A nanobody against the L-amino acid N-acyltransferase YncA

An arginine projects from a strand of YncA, an L-amino acid N-acyltransferase from Halobacteria, into a site otherwise rich in acidic and aromatic residues. The binder is a nanobody, numbered sequentially along its chain. Every structure and change in binding described here comes from computational prediction, with nothing measured in the lab.

Target sequence: MIRNAREDDFPGIRTTVQESWIATYSDYLGTDTVRTHVTSNEFYHSEELKERLADSEGVVLVVDDDAAGIIGYLYLTWDTTASSYLDANEADLRHIYLHPDYYGEGIGTRLLERGLKTLPESIDRVKVLFHPKNDGARAFYAAKNFESSGLLDLDPSKVGMPSSNVDPPEMYVRDLRENPP

Starting nanobody: QVQLQESGGGLVQAGGSLRLSCAASGGRVKFQVMAWFRQAPGKAREFAAGIYRIDGSTDYEDSVKGRFTISRDNAKNTMYLQMNSLKPEDTAVYYCAADRDSRGNFIIFAWMYEYWGKGTQVTVSS

Co-folded model of the target and the binder:
């Protein structure tokens, strides 16, 4: 079921992420806004997905269900040269999504743990960013031995006013020496 | 370290034009999306215009559509904003923003952009 992604998976990946975004973000970003963006041609474009597969310092996994097709997607990368917040020996959990019909079945845990097992032995810590209003993500990462590292310290002048919908992302971190997969 | 640097801001009379530039330096990051946000005094930072790398498609806030044109030079990793028919309500600090992929960067949502410039002031006098 859990395996490396390939180009044939791209339509299934896109659909899974579309449905996950609609289920997750509609309540605080607005349903019409979310639907407009996830249905745009640019959302999870096949050429962008192809570039993620080509990331020599990354891994892309899917959950392939015999009946439903692609129901899960994960992208991990440890390319520190492209990151604003990774140190050496750290990895970035860029994406993890399940189709919302498959929540609560332990699939997300298996996908995450399988992804963590692919990391080079030199990687000691995994970082993830998510919207601070995403309570489901917070609960999931806390249950998977990630701990809060606070809000990502972006320059306040860059991210705007306190009263806007511009909230800094929340960072959680898993120490792989203490909590190996 | 990747850095974004805006230039081209200034003082201009209503009806005038300005061209903003945003240059990326300090790394070899492919930005899948780049955008301009603006923040007027006492207001929230708002999306103005955005552009995708792969197909060059663009999006604009309604109040600037037809007056502003966003473009990018992928070889130089540089984005431009041509602002025509400027109005006093266009007075703001304009920020360049960019991100490595478009999954979490709906072009209008500032909170999802990883990279930001320091901003450039545009002042439109009446």
């Amino acid at each position: 079921m859990i395996r490396n992604a390939r180009e044939d998976d791209f339509p299934g990946i896109r659909t899974t992420v579309q449905e996950s975004w609609i289920a997750t973000y509609s309540d605080y970003l607005g349903t019409d806004t979310v639907r407009t963006h996830v249905t745009s041609n640019e959302f999870y474009h096949s050429e962008e997905l192809k570039e993620r597969l080509a990331d020599s310092e990354g891994v892309v996994l899917v959950v392939d269900d015999d009946a439903a097709g692609i129901i899960g997607y994960l992208y991990l990368t440890w390319d520190t040269t492209a990151s604003s917040y990774l140190d050496a020996n750290e990895a970035d959990l860029r994406h993890i999504y399940l189709h919302p019909d498959y929540y609560g079945e332990g699939i997300g845990t298996r996908l995450l743990e399988r992804g963590l097992k692919t990391l080079p032995e030199s990687i000691d810590r995994v970082k993830v960013l998510f919207h601070p209003k995403n309570d489901g993500a917070r609960a999931f990462y806390a249950a998977k031995n990630f701990e809060s590292s606070g809000l990502l310290d972006l320059d306040p002048s860059k991210v705007g006013m306190p009263s806007s919908n511009v909230d800094p992302p929340e960072m959680y971190v898993r120490d792989l020496r203490e909590n190996p997969p | 370290q990747v850095q974004l640097q805006e230039s081209g801001g200034g003082l201009v009379q209503a009806g005038g034009s300005l061209r903003l530039s945003c240059a990326a330096s300090g790394g070899r990051v492919k930005f899948q999306v780049m955008a301009w946000f603006r923040q007027a005094p006492g207001k929230a930072r708002e999306f103005a215009a955005g552009i995708y790398r792969i197909d060059g498609s663009t999006d604009y806030e309604d109040s600037v559509k037809g007056r502003f044109t966003i473009s990018r030079d992928n070889a130089k990793n540089t984005m431009y904003l041509q602002m025509n028919s400027l109005k006093p309500e266009d007075t703001a600090v304009y920020y360049c923003a960019a991100d490595r992929d478009s999954r979490g960067n709906f072009i209008i949502f500032a909170w999802m952009y990883e990279y930001w410039g320091k901003g450039t002031q545009v002042t439109v006098s009446s």

Each variant is built on, and compared with, the best design so far, called the incumbent. Substitutions are always in the binder.

1. Q: What happens with D101H and R103Y in CDR3? A: The variant ranks far worse and is dropped. D101 had a salt bridge to target R94, and both original residues hydrogen-bonded to target H95. The variant cannot be placed reliably, so its contacts offer no explanation.

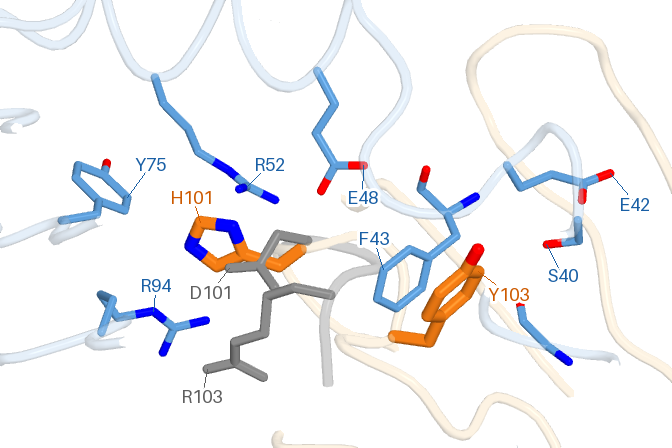
D101H and R103Y on the earlier design's pose near target E48, R52 and R94, with old side chains gray, new ones orange and target residues blue. Dashes in these pictures mark polar contacts in a single prediction; some don't hold up in repeat predictions, and the text doesn't count them.

2. Q: How do I54Y and D55T in CDR2 fare? A: They are predicted to strengthen binding, and both carry forward. As the binder repositions, Y54 keeps isoleucine's contacts with target H45, E47 and E48 and adds a hydrogen bond to E51. T55 removes a negative charge beside target E42 and rests against it and N41. Either change could account for the gain.

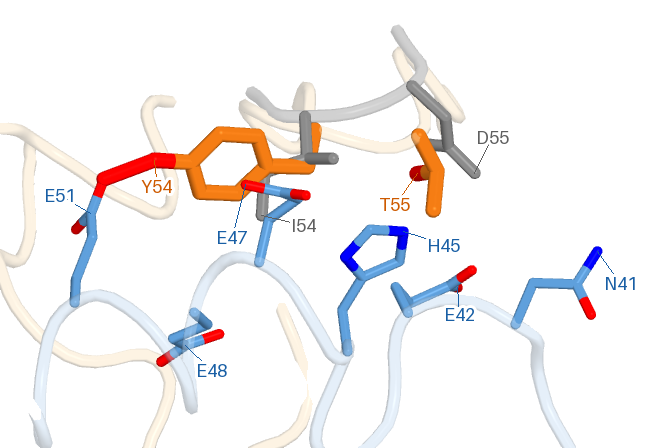
I54Y and D55T with target N41, E42, H45, E47, E48 and E51.

3. Q: What about Q32R in CDR1 together with Y54K? A: The pair ranks far worse, and the incumbent stays. K54 forms a salt bridge with target E51 but gives up tyrosine's contact with H45 and E48, while R32 loses glutamine's hydrogen bond to E51. Opposite charge alone seems insufficient for this acidic patch.

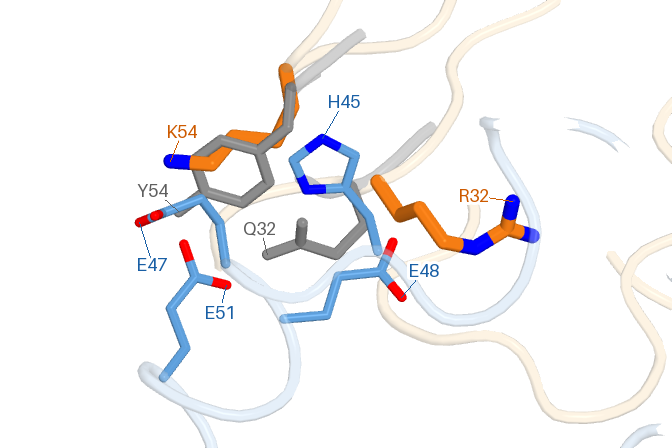
Q32R and Y54K with target H45, E47, E48 and E51.

4. Q: What does M112F do in CDR3? A: Predicted binding strengthens, and F112 is kept. The incumbent's methionine has no consistent partner, whereas phenylalanine lies against target W21 in an adjusted pose. A rigid aromatic ring plausibly fits the tryptophan better.

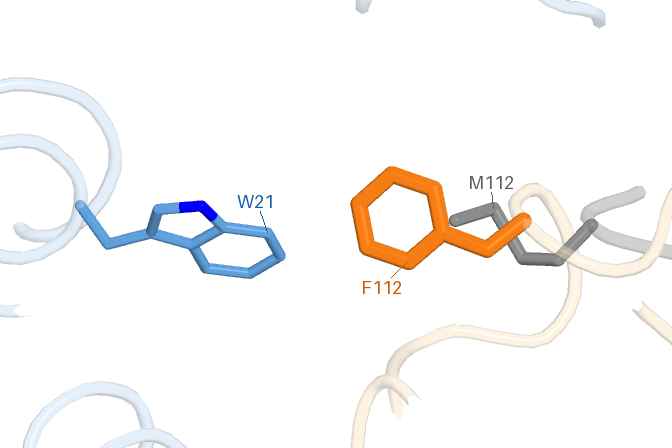
M112F beside target W21.

5. Q: Does shortening a CDR3 acid, E114D, matter? A: It ranks worse and is discarded. Aspartate preserves the salt bridge to target R94, but the binder moves, and glutamate's hydrogen bonds to target S84 and contacts with Y85 and L154 disappear. Reach appears to matter alongside charge.

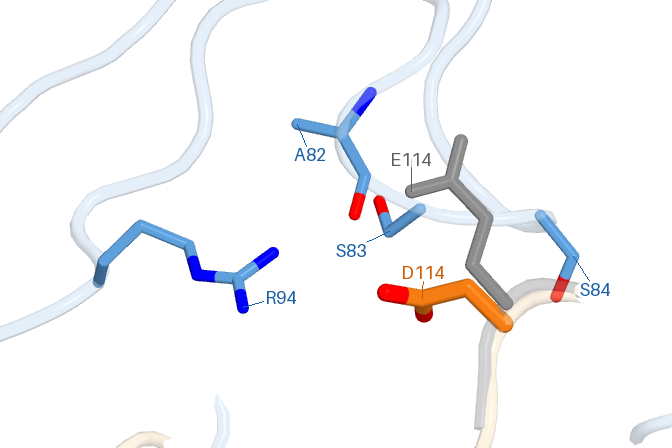
E114D near target S83, S84 and R94, with the old binder laid onto the new pose.

6. Q: What comes of F31L in CDR1 with R103L in CDR3? A: This variant ranks better and becomes the incumbent. Position 31 has no regular target contact before or after, and neither does L103. Replacing R103 costs a backbone hydrogen bond to target H37 but removes a positive charge near R94. That relief may help, as may new salt bridges from binder R28 to target E57 and D79, although neither substitution is tested alone.

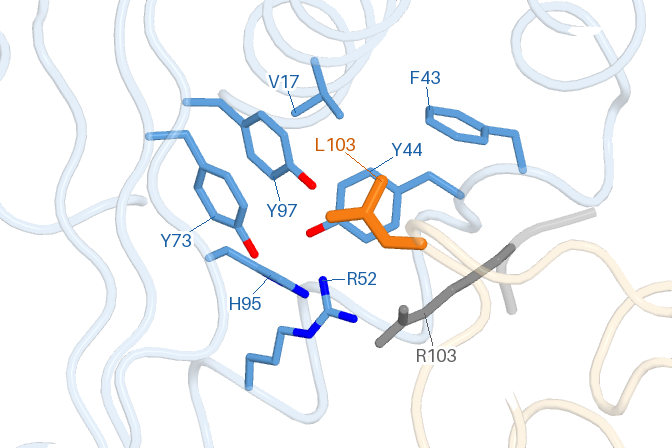
R103L with target F43, Y44, R52, H95 and Y97.

7. Q: How does A110Q in CDR3 compare? A: The ranking is essentially unchanged, so A110 stays. Alanine sits against target M161, which glutamine only grazes. The larger polar group finds no evident partner.

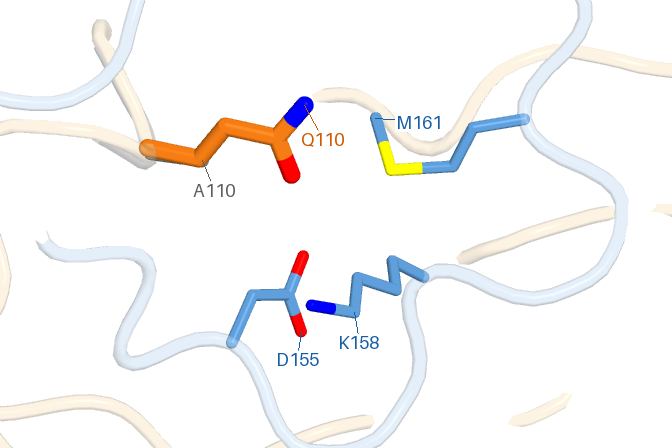
A110Q near target D155, K158 and M161.

8. Q: What does an extra methylene, V29I, do in CDR1? A: It is predicted to weaken binding, and V29 remains. Both side chains touch target A82, so the contacts leave the loss unexplained.

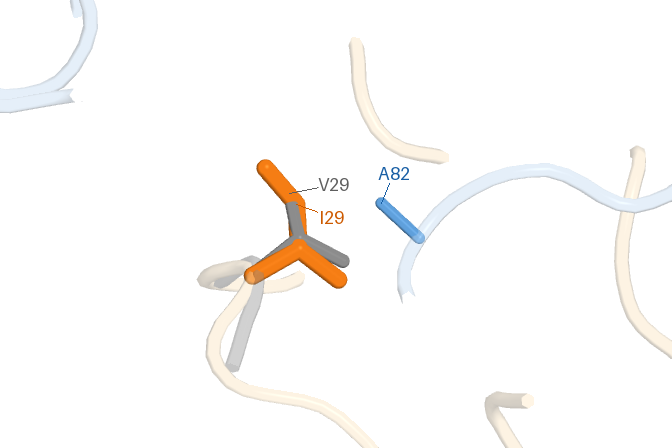
V29I beside target A82.

9. Q: Where do R100S and G104D in CDR3 lead? A: The variant ranks worse and is set aside. In a changed pose, S100 hydrogen-bonds to the backbone of target A82 but lacks arginine's salt bridge to D92. D104 makes hydrogen bonds to target W21 and Y97 where glycine had no lasting contact, apparently without making up the difference.

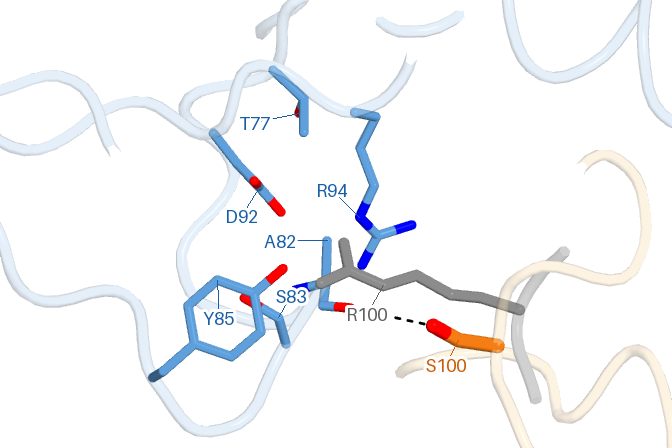
R100S with target A82, D92 and R94.

10. Q: What follows from T55H in CDR2 with R100I in CDR3? A: Predicted binding weakens greatly, and neither is kept. H55 retains threonine's contact with target E42 and adds N41. I100 still touches target A82 and R94 but cannot pair with D92. The missing bridge is a plausible cause, though binder Y54 also loses its packing against target E51.

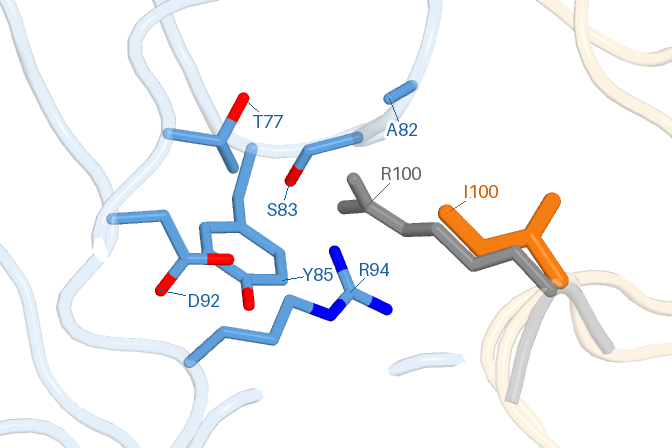
R100I with target A82, D92 and R94.

11. Q: How do G27R in CDR1 and E114R in CDR3 perform? A: They rank far worse, leaving the incumbent in place. Position 27 only brushes target T81 either way. R114 reaches target Y85 and L154 but forfeits the hydrogen bonds to S84 and brings positive charge near R94. Repulsion may drive the accompanying rearrangement, in which binder R100 parts from target D92.

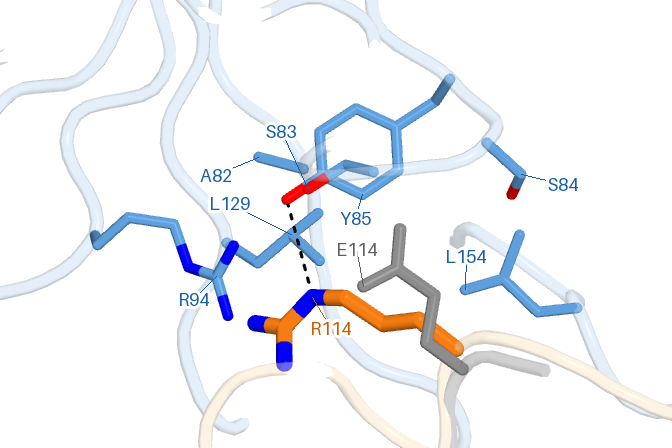
E114R with target S84, Y85, R94 and L154.

12. Q: What is the effect of R100P and S102E in CDR3? A: A large drop in predicted binding rules the pair out. Proline scarcely reaches the target and loses the D92 bridge. E102 hydrogen-bonds to target H37, abandoning serine's bonds to E48 and the E42 backbone. Both a constrained loop and another acid among glutamates could be costly.

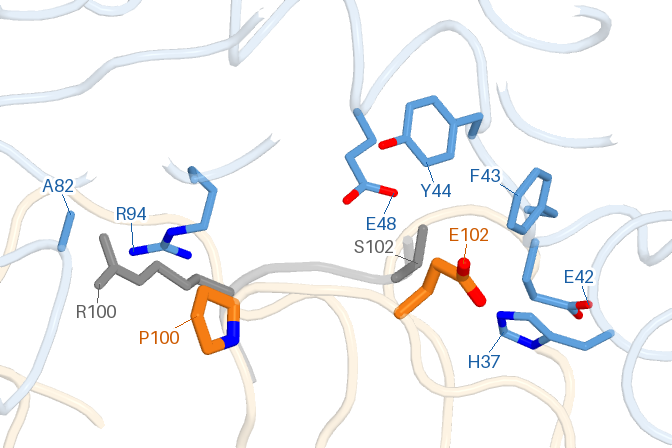
R100P and S102E with target H37, E42, E48, A82 and R94.

13. Q: How about G104A and Y115R in CDR3? A: The variant ranks worse and goes no further. A104 makes marginal contact with target W21, which glycine did not reach. R115 keeps tyrosine's hydrogen bond to the target A82 backbone and adds contact with S83 and S84. These contacts do not account for the decline.

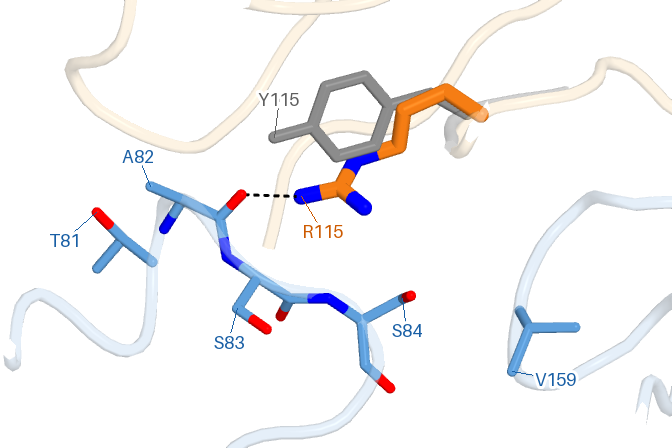
Y115R with target A82, S83 and S84.

14. Q: What do S102Y and W111Q bring to CDR3? A: They are predicted to weaken binding and are not retained. Y102 spreads across target H37, S40, E42 and F43 but loses serine's hydrogen bonds to E48. Q111 keeps tryptophan's contact with target V166 and adds hydrogen bonds to its backbone and to S164. The new interactions may be worth less than the E48 bonds or the indole ring.

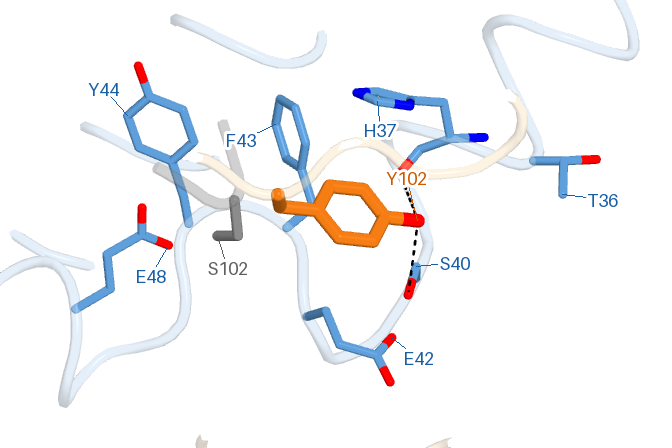
S102Y with target H37, S40, E42, F43 and E48.

15. Q: What does removing a CDR3 side chain, N105G, do? A: The variant ranks better and takes over as incumbent. Asparagine hardly meets target H37, whereas glycine forms a hydrogen bond with it, backbone to backbone. Glycine's flexibility probably lets the loop settle closer.

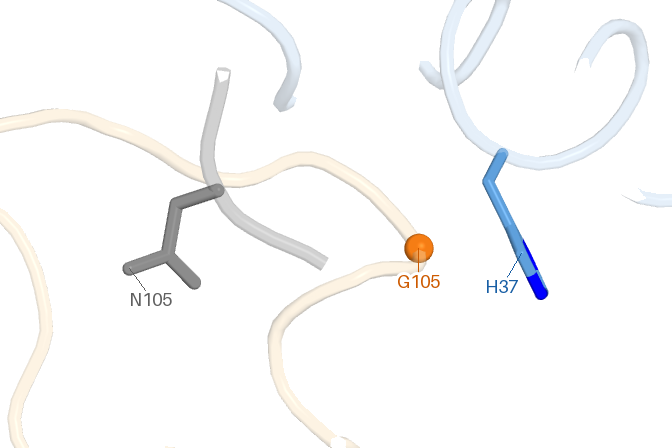
N105G beside target H37, with the old binder laid onto the new pose.

The best design overall carries F31L, I54Y, D55T, R103L, N105G and M112F. It ranks far better than the start, with a confidently modelled interface.

Final nanobody: QVQLQESGGGLVQAGGSLRLSCAASGGRVKLQVMAWFRQAPGKAREFAAGIYRYTGSTDYEDSVKGRFTISRDNAKNTMYLQMNSLKPEDTAVYYCAADRDSLGGFIIFAWFYEYWGKGTQVTVSS

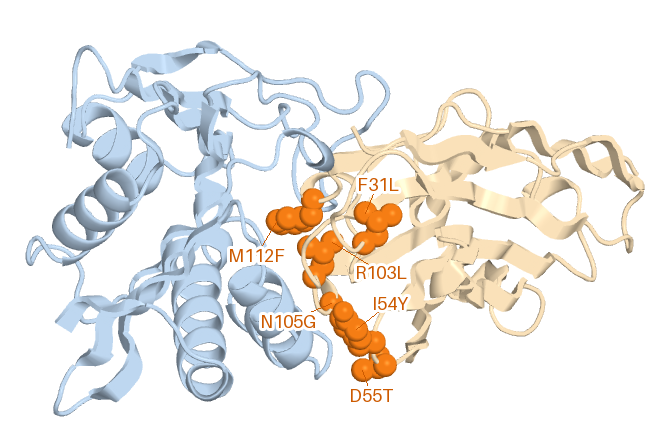
The final complex, with the target pale blue, the binder pale orange and side chains that differ from the start as orange spheres.

What does this target want? Around target D92 and R94, the predictions favor paired charges: binder R100 for D92, D101 for R94, and a full-length glutamate at 114 that also reaches target S84. Every replacement of R100 ranks worse, though always alongside another substitution. Along the target's acidic E42 to E51 stretch, the predictions favor neutral hydrogen-bonding groups: binder Q32, Y54, T55 and S102. Binder aromatics F106 and F112 meet target W21, W111 meets target F130 and H131, and glycine at 105 brings the backbone to target H37.

The predictions discourage shortening binder E114 or enlarging V29. With less certainty, since these changes come in pairs, they also discourage positive charge at 103 or 114 near target R94, basic residues at 32 and 54, and larger side chains at 102 and 104.